Side-chain swaps in a minibinder against a GNAT family N-acetyltransferase

The target was a GNAT family N-acetyltransferase, or possibly one domain of it. The site spanned strands bearing several hydrophobic side chains, the neighbouring helices, and loops rich in glutamate.

Target sequence: MRVLEAEPIRTARLRLDPLRVDDAAEMAEALADPALYRFLGGEPPDEERLRERYADLVAGAEEPGVSWCTWTVRQAADGRAVGMVQAVVGPDVGGMRAVISWMVGTAWQRRGYAAEASRALMGWLRERGVGTVTAHIDPRNAPSAAVARSLGLAPSGGDHHGEDVWTDRPRRT

Starting minibinder, 83 residues: MREEVRRRLEELIREAEKYADDEYVRRAIEALRSVRDLEDLVDAFWMVARLYQRMQFSAPAPYGEFMRLMHKALREIVEEAER

Folding the sequences together gives this model.
Amino acid sequence: MRVLEAEPIRTARLRLDPLRVDDAAEMAEALADPALYRFLGGEPPDEERLRERYADLVAGAEEPGVSWCTWTVRQAADGRAVGMVQAVVGPDVGGMRAVISWMVGTAWQRRGYAAEASRALMGWLRERGVGTVTAHIDPRNAPSAAVARSLGLAPSGGDHHGEDVWTDRPRRT
Amino acid sequence: MREEVRRRLEELIREAEKYADDEYVRRAIEALRSVRDLEDLVDAFWMVARLYQRMQFSAPAPYGEFMRLMHKALREIVEEAER
């Protein structure tokens, strides 16, 4: 299984920069709205907490054959951080699977940024041999479901934790 | 599933039961008990990985480190099963 490292990705309006620990200050502000965490639980992390988490994310996965790839999503025009996207890449039957996630700050929502960033991420993954892309979305989270649909993902059943699993490949029966 | 893979999976479940006070650990155990073949095992790996991912982005649960260790152990079992 191939180890992937995040690389810069550009879209029409966005710059996806591989995550750096020093992004924590901007991200603490951009992602401060508690509403962003409604379906995840807990509270928005402060800068110190984010620095700890980003250090772990930048260090990457310890287990072989698993890759944690995270990007800060920035507006191309002025470099302002508006969110993040992540892919966890690992084993699938006969290949590789990725779980993707996205979070766009409340001030930047409803502009298609989550979909634009995630679509670029999906393309990046496919070019590197990832055969199946999934996302886990709380069934009450209609905005995220709309993003998943725009990416061509479809629900494929629930997981054991109450989230819907969305995938670009139907599970075989 | 090969007998060795099944045995290692049962050992992992037994260790996890010691932490069953934690809701995330209980849900992980349910997924692992449902495993019947390699496809189920891989799906269980990803479900545990998602739980751990969620805990990293919101707030740490008291058993967050155990979930990390569980995720790593399950990856090794999946890897062995693919052989």
């Amino acid at each position: 299984m191939r180890v992937l490292e995040a690389e810069p990705i550009r879209t029409a309006r966005l710059r996806l920069d591989p995550l750096r620990v020093d992004d924590a200050a901007e991200m603490a502000e951009a992602l401060a709205d508690p509403a962003l965490y409604r379906f995840l639980g807990g509270e928005p992390p402060d800068e110190e907490r984010l620095r700890e988490r980003y250090a772990d994310l930048v260090a990457g996965a310890e287990e072989p054959g698993v890759s944690w790839c995270t990007w800060t999503v920035r507006q191309a025009a002025d470099g302002r951080a508006v969110g993040m996207v992540q892919a966890v890449v690992g084993p699938d039957v006969g290949g590789m699977r990725a779980v993707i996630s996205w979070m766009v700050g409340t001030a930047w929502q409803r502009r298609g940024y989550a979909a634009e960033a995630s679509r670029a991420l999906m393309g990046w993954l496919r070019e590197r041999g990832v055969g199946t892309v999934t996302a886990h979305i709380d069934p009450r989270n209609a905005p995220s479901a709309a993003v998943a649909r725009s990416l061509g993902l479809a629900p494929s059943g629930g997981d054991h934790h109450g989230e819907d699993v969305w995938t670009d490949r139907p599970r075989r029966t | 599933m090969r007998e060795e893979v099944r045995r290692r999976l049962e050992e992992l479940i037994r260790e996890a039961e010691k932490y069953a006070d934690d809701e995330y650990v209980r849900r992980a155990i349910e997924a692992l008990r449902s495993v019947r073949d390699l496809e189920d095992l891989v799906d269980a790996f990803w479900m545990v990985a998602r739980l751990y991912q969620r805990m990293q982005f919101s707030a740490p649960a008291p058993y967050g480190e155990f979930m990390r260790l569980m995720h790593k152990a399950l990856r090794e079992i999946v890897e062995e099963a693919e052989r």

All structures and outcomes here were computed rather than measured. Each design was made from the best sequence so far, called the parent sequence, and compared with it. Swapped residues always belong to the binder, and the partners they touch belong to the target.

The first design changed arginine 75 to tyrosine in helix 4. The arginine had rested against target Glu63, Val66 and Pro91 and hydrogen bonded to the Pro64 backbone. The predicted result was a large improvement, and this became the parent sequence. Tyr75 lay along the loop from Glu63 to Val66, still touched Pro91, and hydrogen bonded to the Gly65 backbone. A flat ring probably covered this loop better than a flexible chain.

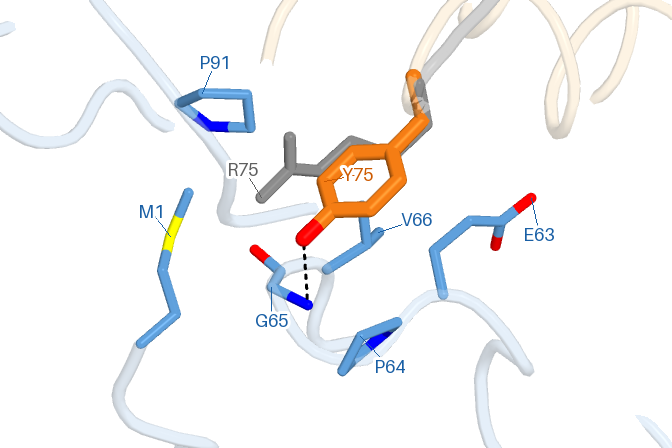
Arginine 75 (old side chain, gray) to tyrosine (new, orange), with target residues including Glu63, Gly65, Val66 and Pro91 in blue. In every panel, a dashed line is a polar contact in that particular model; only those that persist from model to model count as bonds in the text.

The second design combined arginine 54 to histidine in helix 3 with histidine 71 to glutamate and tyrosine 75 to glutamate in helix 4. Arg54 had formed a salt bridge with target Glu163 and a hydrogen bond to the Phe39 backbone, His71 had bonded to Glu63, and Tyr75 had covered the loop. Predicted affinity declined sharply. His54 reached Leu40 but lacked the salt bridge, while Glu75 lost the loop packing and sat near Glu63. Repulsion plausibly contributed, though the swaps were not separated.

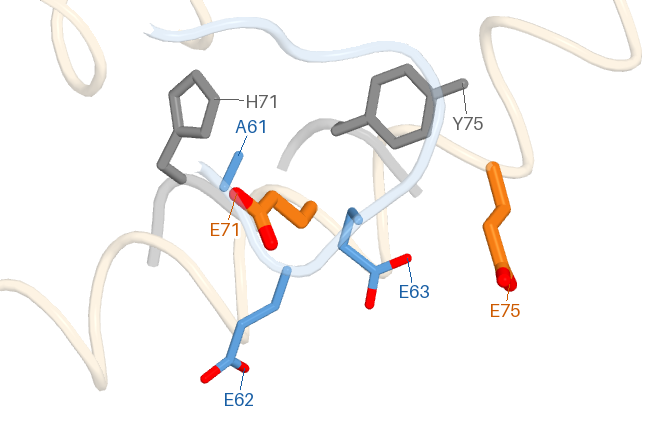
Tyrosine 75 and histidine 71 to glutamate near target Ala61, Glu62 and Glu63, with the old binder laid onto the new pose.

Next came arginine 54 to glutamate alone, again replacing the partner of target Glu163 and Phe39. This was modelled as a weaker binder than the parent sequence. Both contacts disappeared and Glu54 faced Glu163, so an attraction had probably become a repulsion.

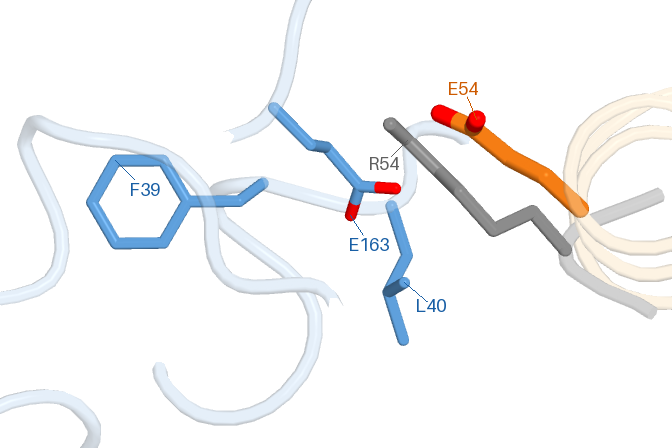
Arginine 54 to glutamate, with target Phe39, Leu40 and Glu163.

The fourth design changed glutamate 39 to valine in helix 3, where the glutamate had only grazed target Val93. It underperformed the parent sequence in the prediction. Valine also just grazed Val93, and binder His71 stopped packing against target Glu63. The local contacts did not explain the decline.

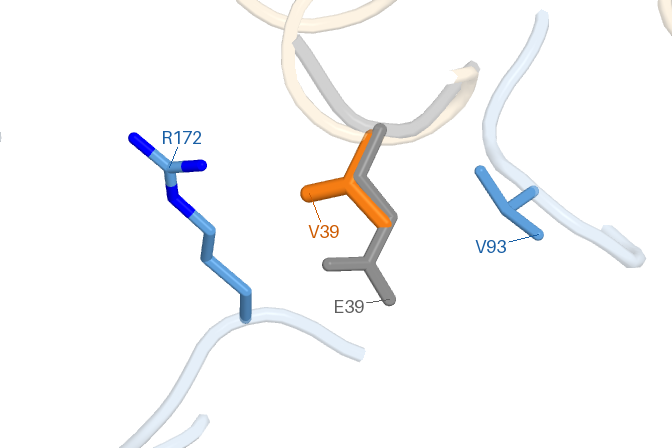
Glutamate 39 to valine, with target Val93 and Arg172.

The fifth design carried tryptophan 46 to phenylalanine and arginine 50 to valine in helix 3, plus arginine 68 to lysine in helix 4. Trp46 had covered target strand residues Val88 to Gly90, Arg97 and Val99, and bonded to the Pro91 backbone. Arg50 had engaged His136 and Glu163, and Arg68 had paired with Glu62. Overall, the computed change was neutral, and the parent sequence stayed. Phe46 retained Gly90, Arg97 and Val99, Val50 met Val99 and His136, and Lys68 hardly reached Glu62. Gains and losses may have cancelled.

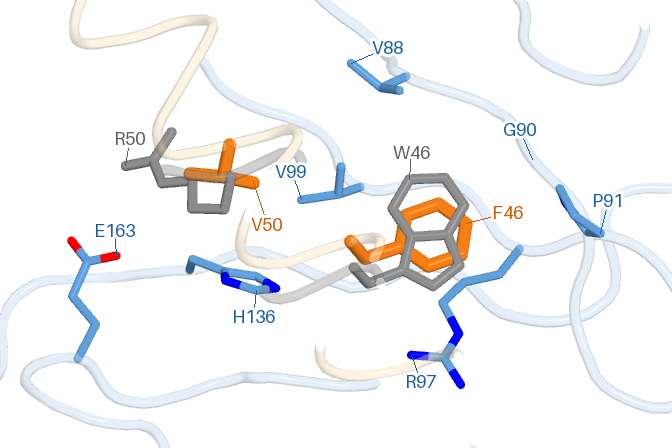
Tryptophan 46 to phenylalanine and arginine 50 to valine, with target Gly90, Arg97, Val99 and His136.

The sixth design made arginine 50 to valine by itself, replacing a residue with a salt bridge to target Glu163 and a hydrogen bond to the His136 backbone. Predicted affinity improved, and the swap was carried forward. Val50 nestled against Val99 and His136, while binder Arg54 moved its hydrogen bond from target Phe39 to the His136 backbone. A compact hydrophobic residue apparently suited this spot, with Arg54 taking over the polar role. The result also suggested that the accompanying swaps in the fifth design had offset a benefit.

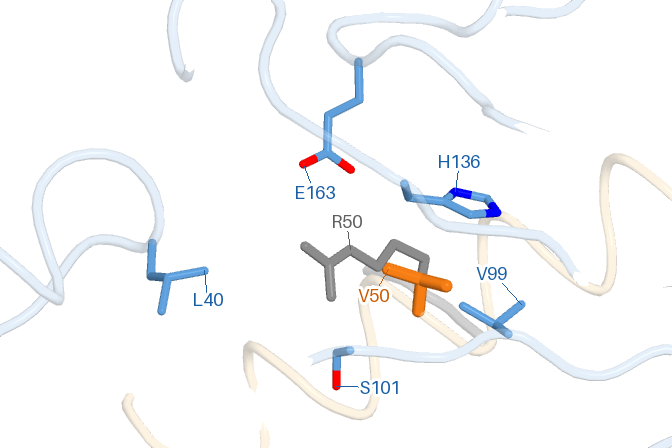
Arginine 50 to valine, with target Val99, His136 and Glu163.

Glutamate 82 to glutamine followed, at the end of helix 4, where the glutamate had brushed target Asp92 and Val93. The variant was predicted to be an equally effective binder and was not kept. Gln82 added a hydrogen bond to the Gly94 backbone. At the rim of an interface, such a bond may do little more than replace one to water.

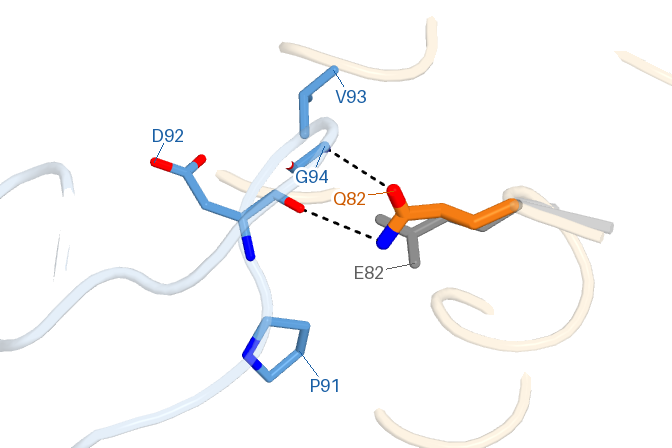
Glutamate 82 to glutamine, with target Pro91 through Gly94.

The eighth design changed tryptophan 46 to histidine, replacing the large ring lying across the target's strands. In the model it performed like the parent sequence, which was retained. His46 lost Val88 and Val89 but kept Gly90, Arg97, Val99 and the bond to Pro91. The full bulk of tryptophan seemed unnecessary.

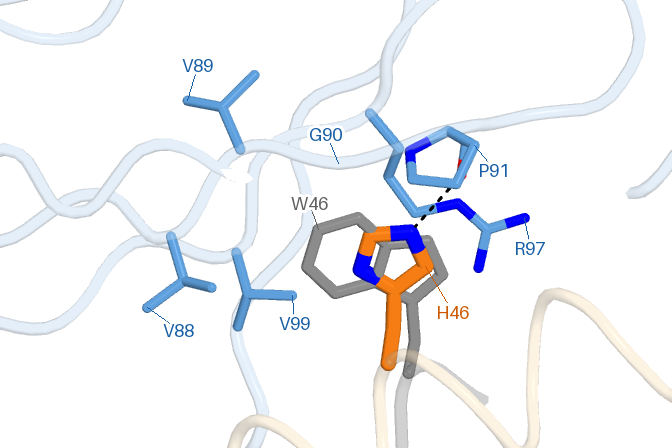
Tryptophan 46 to histidine, with target Val88 through Pro91, Arg97 and Val99.

The ninth design changed phenylalanine 57 to tyrosine in helix 3. Phe57 had leaned on target helix residues Arg53 and Leu57, with its backbone bonded to Arg49. The prediction amounted to a neutral change, and the swap was left behind. Tyr57 kept only the Arg53 contact, suggesting that the others mattered little.

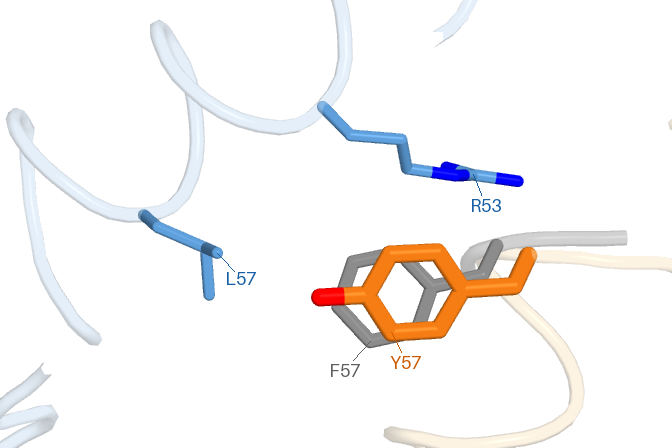
Phenylalanine 57 to tyrosine, with target Arg53 and Leu57.

The tenth design joined glutamate 39 to arginine with lysine 72 to asparagine and glutamate 79 to proline, the latter pair in helix 4. Glu39 had lightly touched target Val93, Arg171 and Arg172, the Lys72 backbone had bonded to Glu63, and Glu79 had skimmed Met1. Computed affinity fell steeply. The binder shifted, with Arg39 close to the like-charged Arg171, Asn72 bonded to Glu63, and Pro79 without a consistent partner. Repulsion or proline's tendency to disrupt helices could have been responsible, but no swap was isolated.

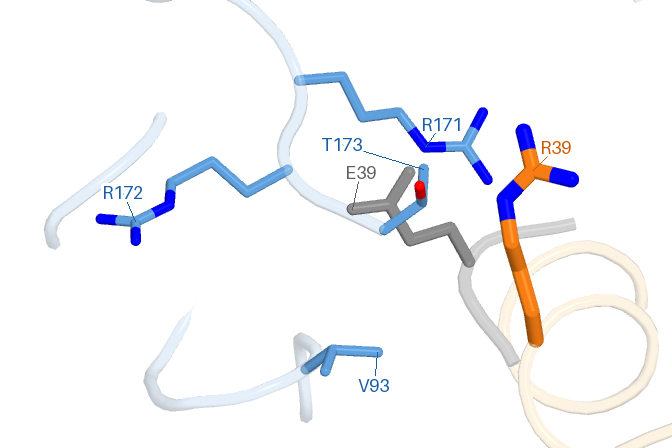
Glutamate 39 to arginine, with target Val93, Arg171 and Arg172.

Then came valine 42 to glutamine in helix 3, where the valine had packed against target Val93. This was predicted to be a far weaker binder. Gln42 found no lasting contact and the pose moved, separating binder Leu38, Asp43 and Phe45 from target Val93, Arg97 and Pro91, respectively. A longer polar side chain probably could not fit this close hydrophobic contact.

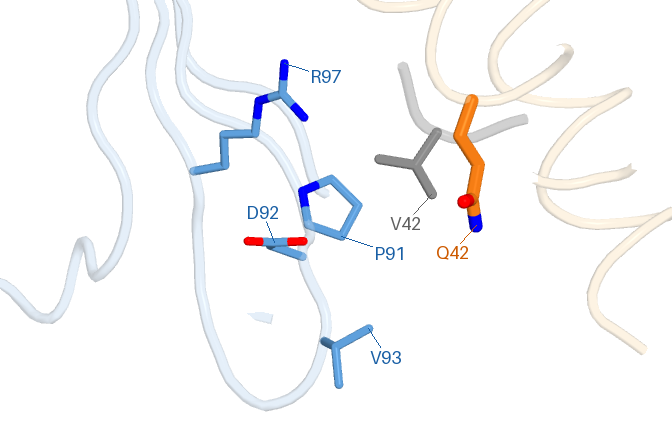
Valine 42 to glutamine, with target Pro91, Asp92, Val93 and Arg97.

The twelfth design combined phenylalanine 45 to lysine in helix 3, tyrosine 75 to arginine, and glutamate 82 to glycine. Both rings had touched target Pro91, Tyr75 had also lined the Glu63 loop, and Glu82 had been peripheral. The design fell far short of the parent sequence in the prediction. It could not be placed reliably on the target, so its contacts were unknown. Losing both rings around Pro91 was a plausible cause.

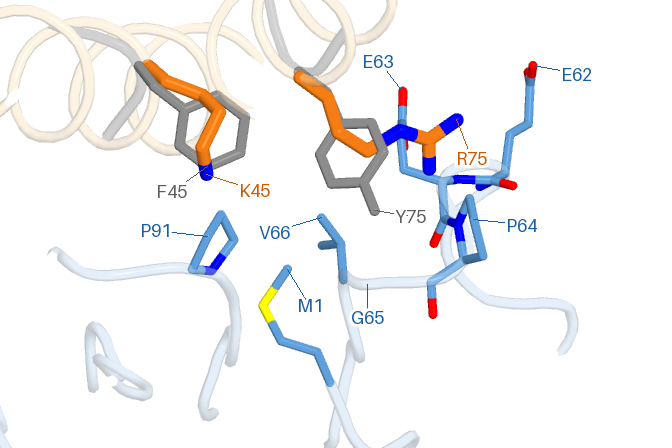
Tyrosine 75 to arginine and phenylalanine 45 to lysine near target Glu63, Val66 and Pro91, with the variant laid onto the earlier pose.

The thirteenth design changed lysine 72 to glutamate, at a residue whose backbone had bonded to target Glu63. The predicted result was a large setback. Glu72 put negative charge beside Glu63, and binder Arg68 and His71 lost their packing against target Glu62 and Glu63. The acidic loop most likely repelled the added acid.

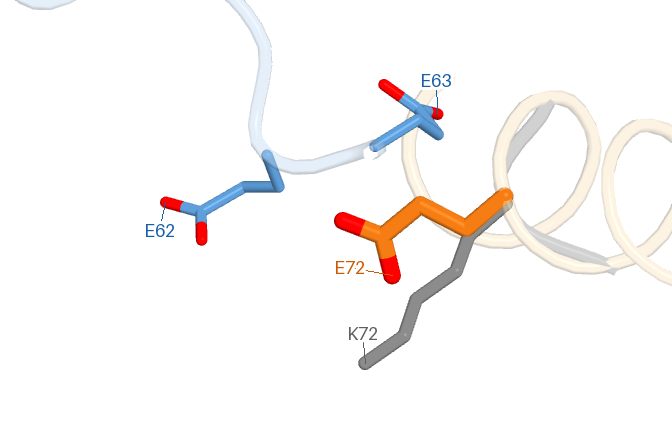
Lysine 72 to glutamate, with target Glu62 and Glu63.

The fourteenth design changed tryptophan 46 to tyrosine, over the target strands around Gly90 and Val99. Predicted affinity held steady, and the parent sequence stayed. Tyr46 packed against Gly90, Arg97 and Val99 and hydrogen bonded to the backbones of Gly90, Pro91 and Arg97. The extra bonds brought no evident gain, so the packing shared by all these rings was probably what counted.

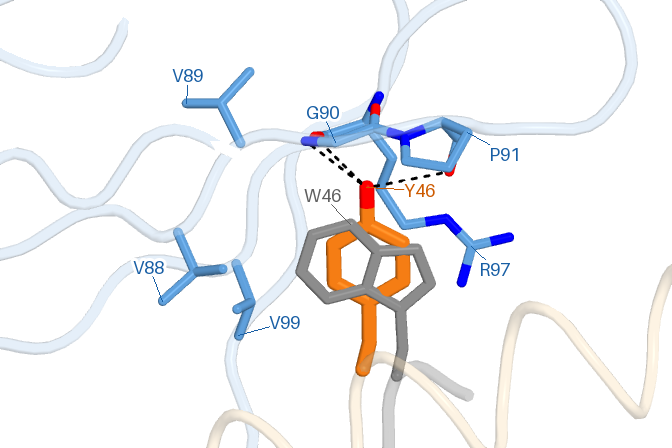
Tryptophan 46 to tyrosine, with target Gly90, Pro91, Arg97 and Val99.

The fifteenth design brought together tryptophan 46 to phenylalanine, neighbouring methionine 47 to leucine, and glutamate 82 to arginine. Trp46 had covered the strands, Met47 had touched target His160, and Glu82 had scarcely reached Asp92 and Val93. This design outperformed the parent sequence in the model and replaced it. Phe46 kept the shared ring contacts, Leu47 settled against His136 and His161, and Arg82 lay on Pro91 while bonding to the Asp92 backbone. The new contacts at 47 and 82 may have helped, but the credit belonged to the set.

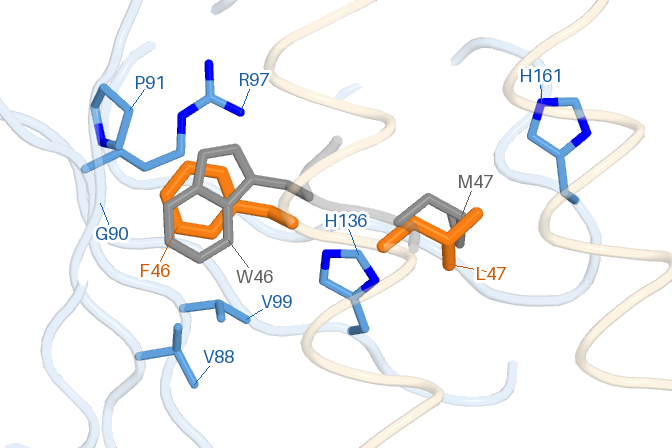
Tryptophan 46 to phenylalanine and methionine 47 to leucine, with target Arg97, Val99, His136 and His161.

The sixteenth design made arginine 27 to glycine in helix 2, with tyrosine 75 to threonine and valine 78 to isoleucine in helix 4. Arg27 had paired with target Glu163 and bonded to the His161 backbone, Tyr75 had lined its loop, and Val78 had touched Pro91. The computed result was a setback. Gly27 hardly met His161, Thr75 reached only Glu63 and Val66, and Ile78 stayed on Pro91. The smaller residues at 27 and 75 were the likelier causes, though neither was tested alone.

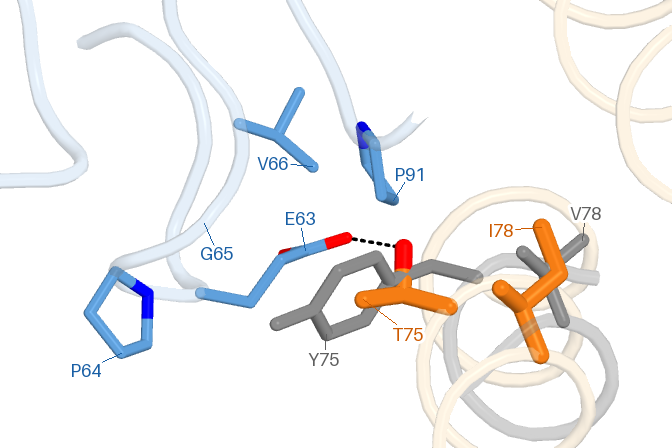
Tyrosine 75 to threonine and valine 78 to isoleucine, with target Glu63 through Val66 and Pro91.

The seventeenth design changed glutamine 56 to asparagine in helix 3. Gln56 had hydrogen bonded to target Arg53 and Asp56. Expected affinity was about unchanged, and the swap was not kept. The shorter amide lost those bonds but still rested against Arg53, suggesting that they added little.

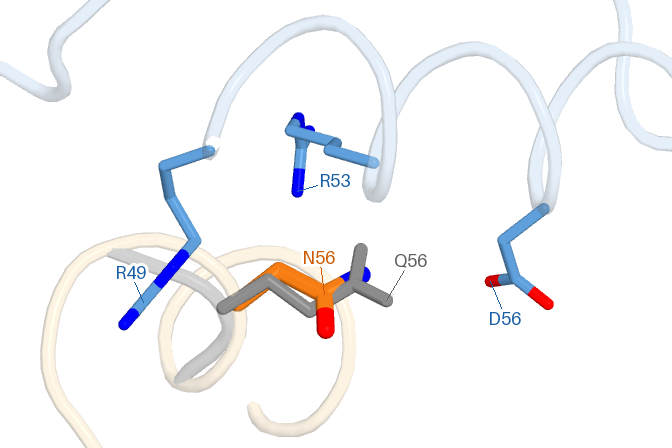
Glutamine 56 to asparagine, with target Arg49, Arg53 and Asp56.

The eighteenth design combined alanine 31 to leucine in helix 2, glutamate 39 to aspartate, and arginine 68 to alanine. Ala31 had touched target His161, Glu39 had met Val93 and paired with Arg171, and Arg68 had met Trp68 and paired with Glu63. It was modelled as a much weaker binder. Leu31 and Ala68 had no stable partners, Asp39 kept only Val93, and binder Glu30 and Leu47 came away from target His161. Lost salt bridges and crowding near His161 may both have contributed.

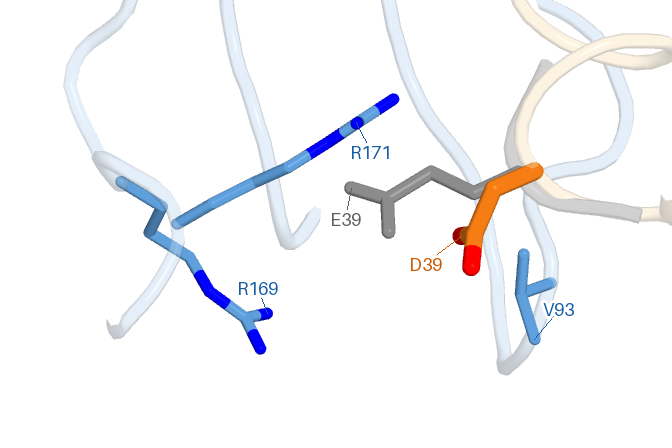
Glutamate 39 to aspartate, with target Val93, Arg169 and Arg171.

The best design overall was the fifteenth, predicted to bind far better than the start. It carried Phe46, Leu47, Val50, Tyr75 and Arg82.

Final sequence: MREEVRRRLEELIREAEKYADDEYVRRAIEALRSVRDLEDLVDAFFLVAVLYQRMQFSAPAPYGEFMRLMHKALYEIVEEARR

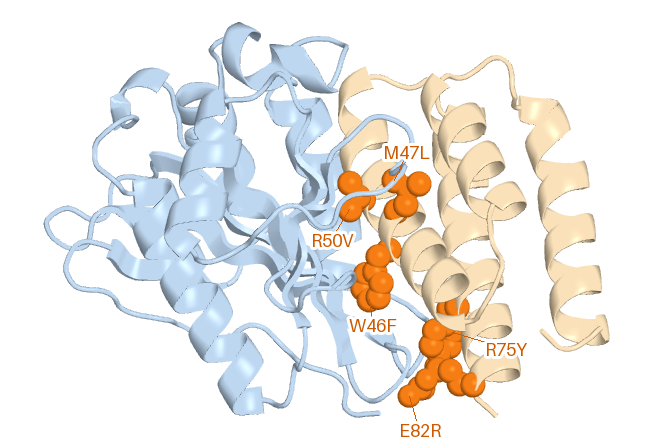
The final complex, with the target pale blue, the binder pale orange, and side chains that differ from the start as orange spheres.

The predictions favored an interface carried by binder helices 3 and 4. The clearest preferences were tyrosine at 75, spread over the target's Glu63 loop and Pro91, and compact hydrophobic valines at 50, against target Val99 and His136, and at 42, beside target Asp92 and Val93. Binder position 46 accepted every aromatic ring tried, while Leu47 and Arg82 were favored as a set with Phe46. Conservative swaps at 56 and 57 made little difference, as did extra hydrogen bonds from Tyr46 or Gln82.

Around that packing, the predictions favored complementary charge: binder Arg54 facing target Glu163, binder Lys72 beside target Glu62 and Glu63, and binder Glu39 near target Arg171. They disfavored glutamate at 54 or 72, valine at 39, and a longer polar residue at 42. With less certainty, since the evidence came from combined swaps, they also favored keeping binder Arg27, Ala31, Phe45 and Arg68, and leaving proline out of helix 4.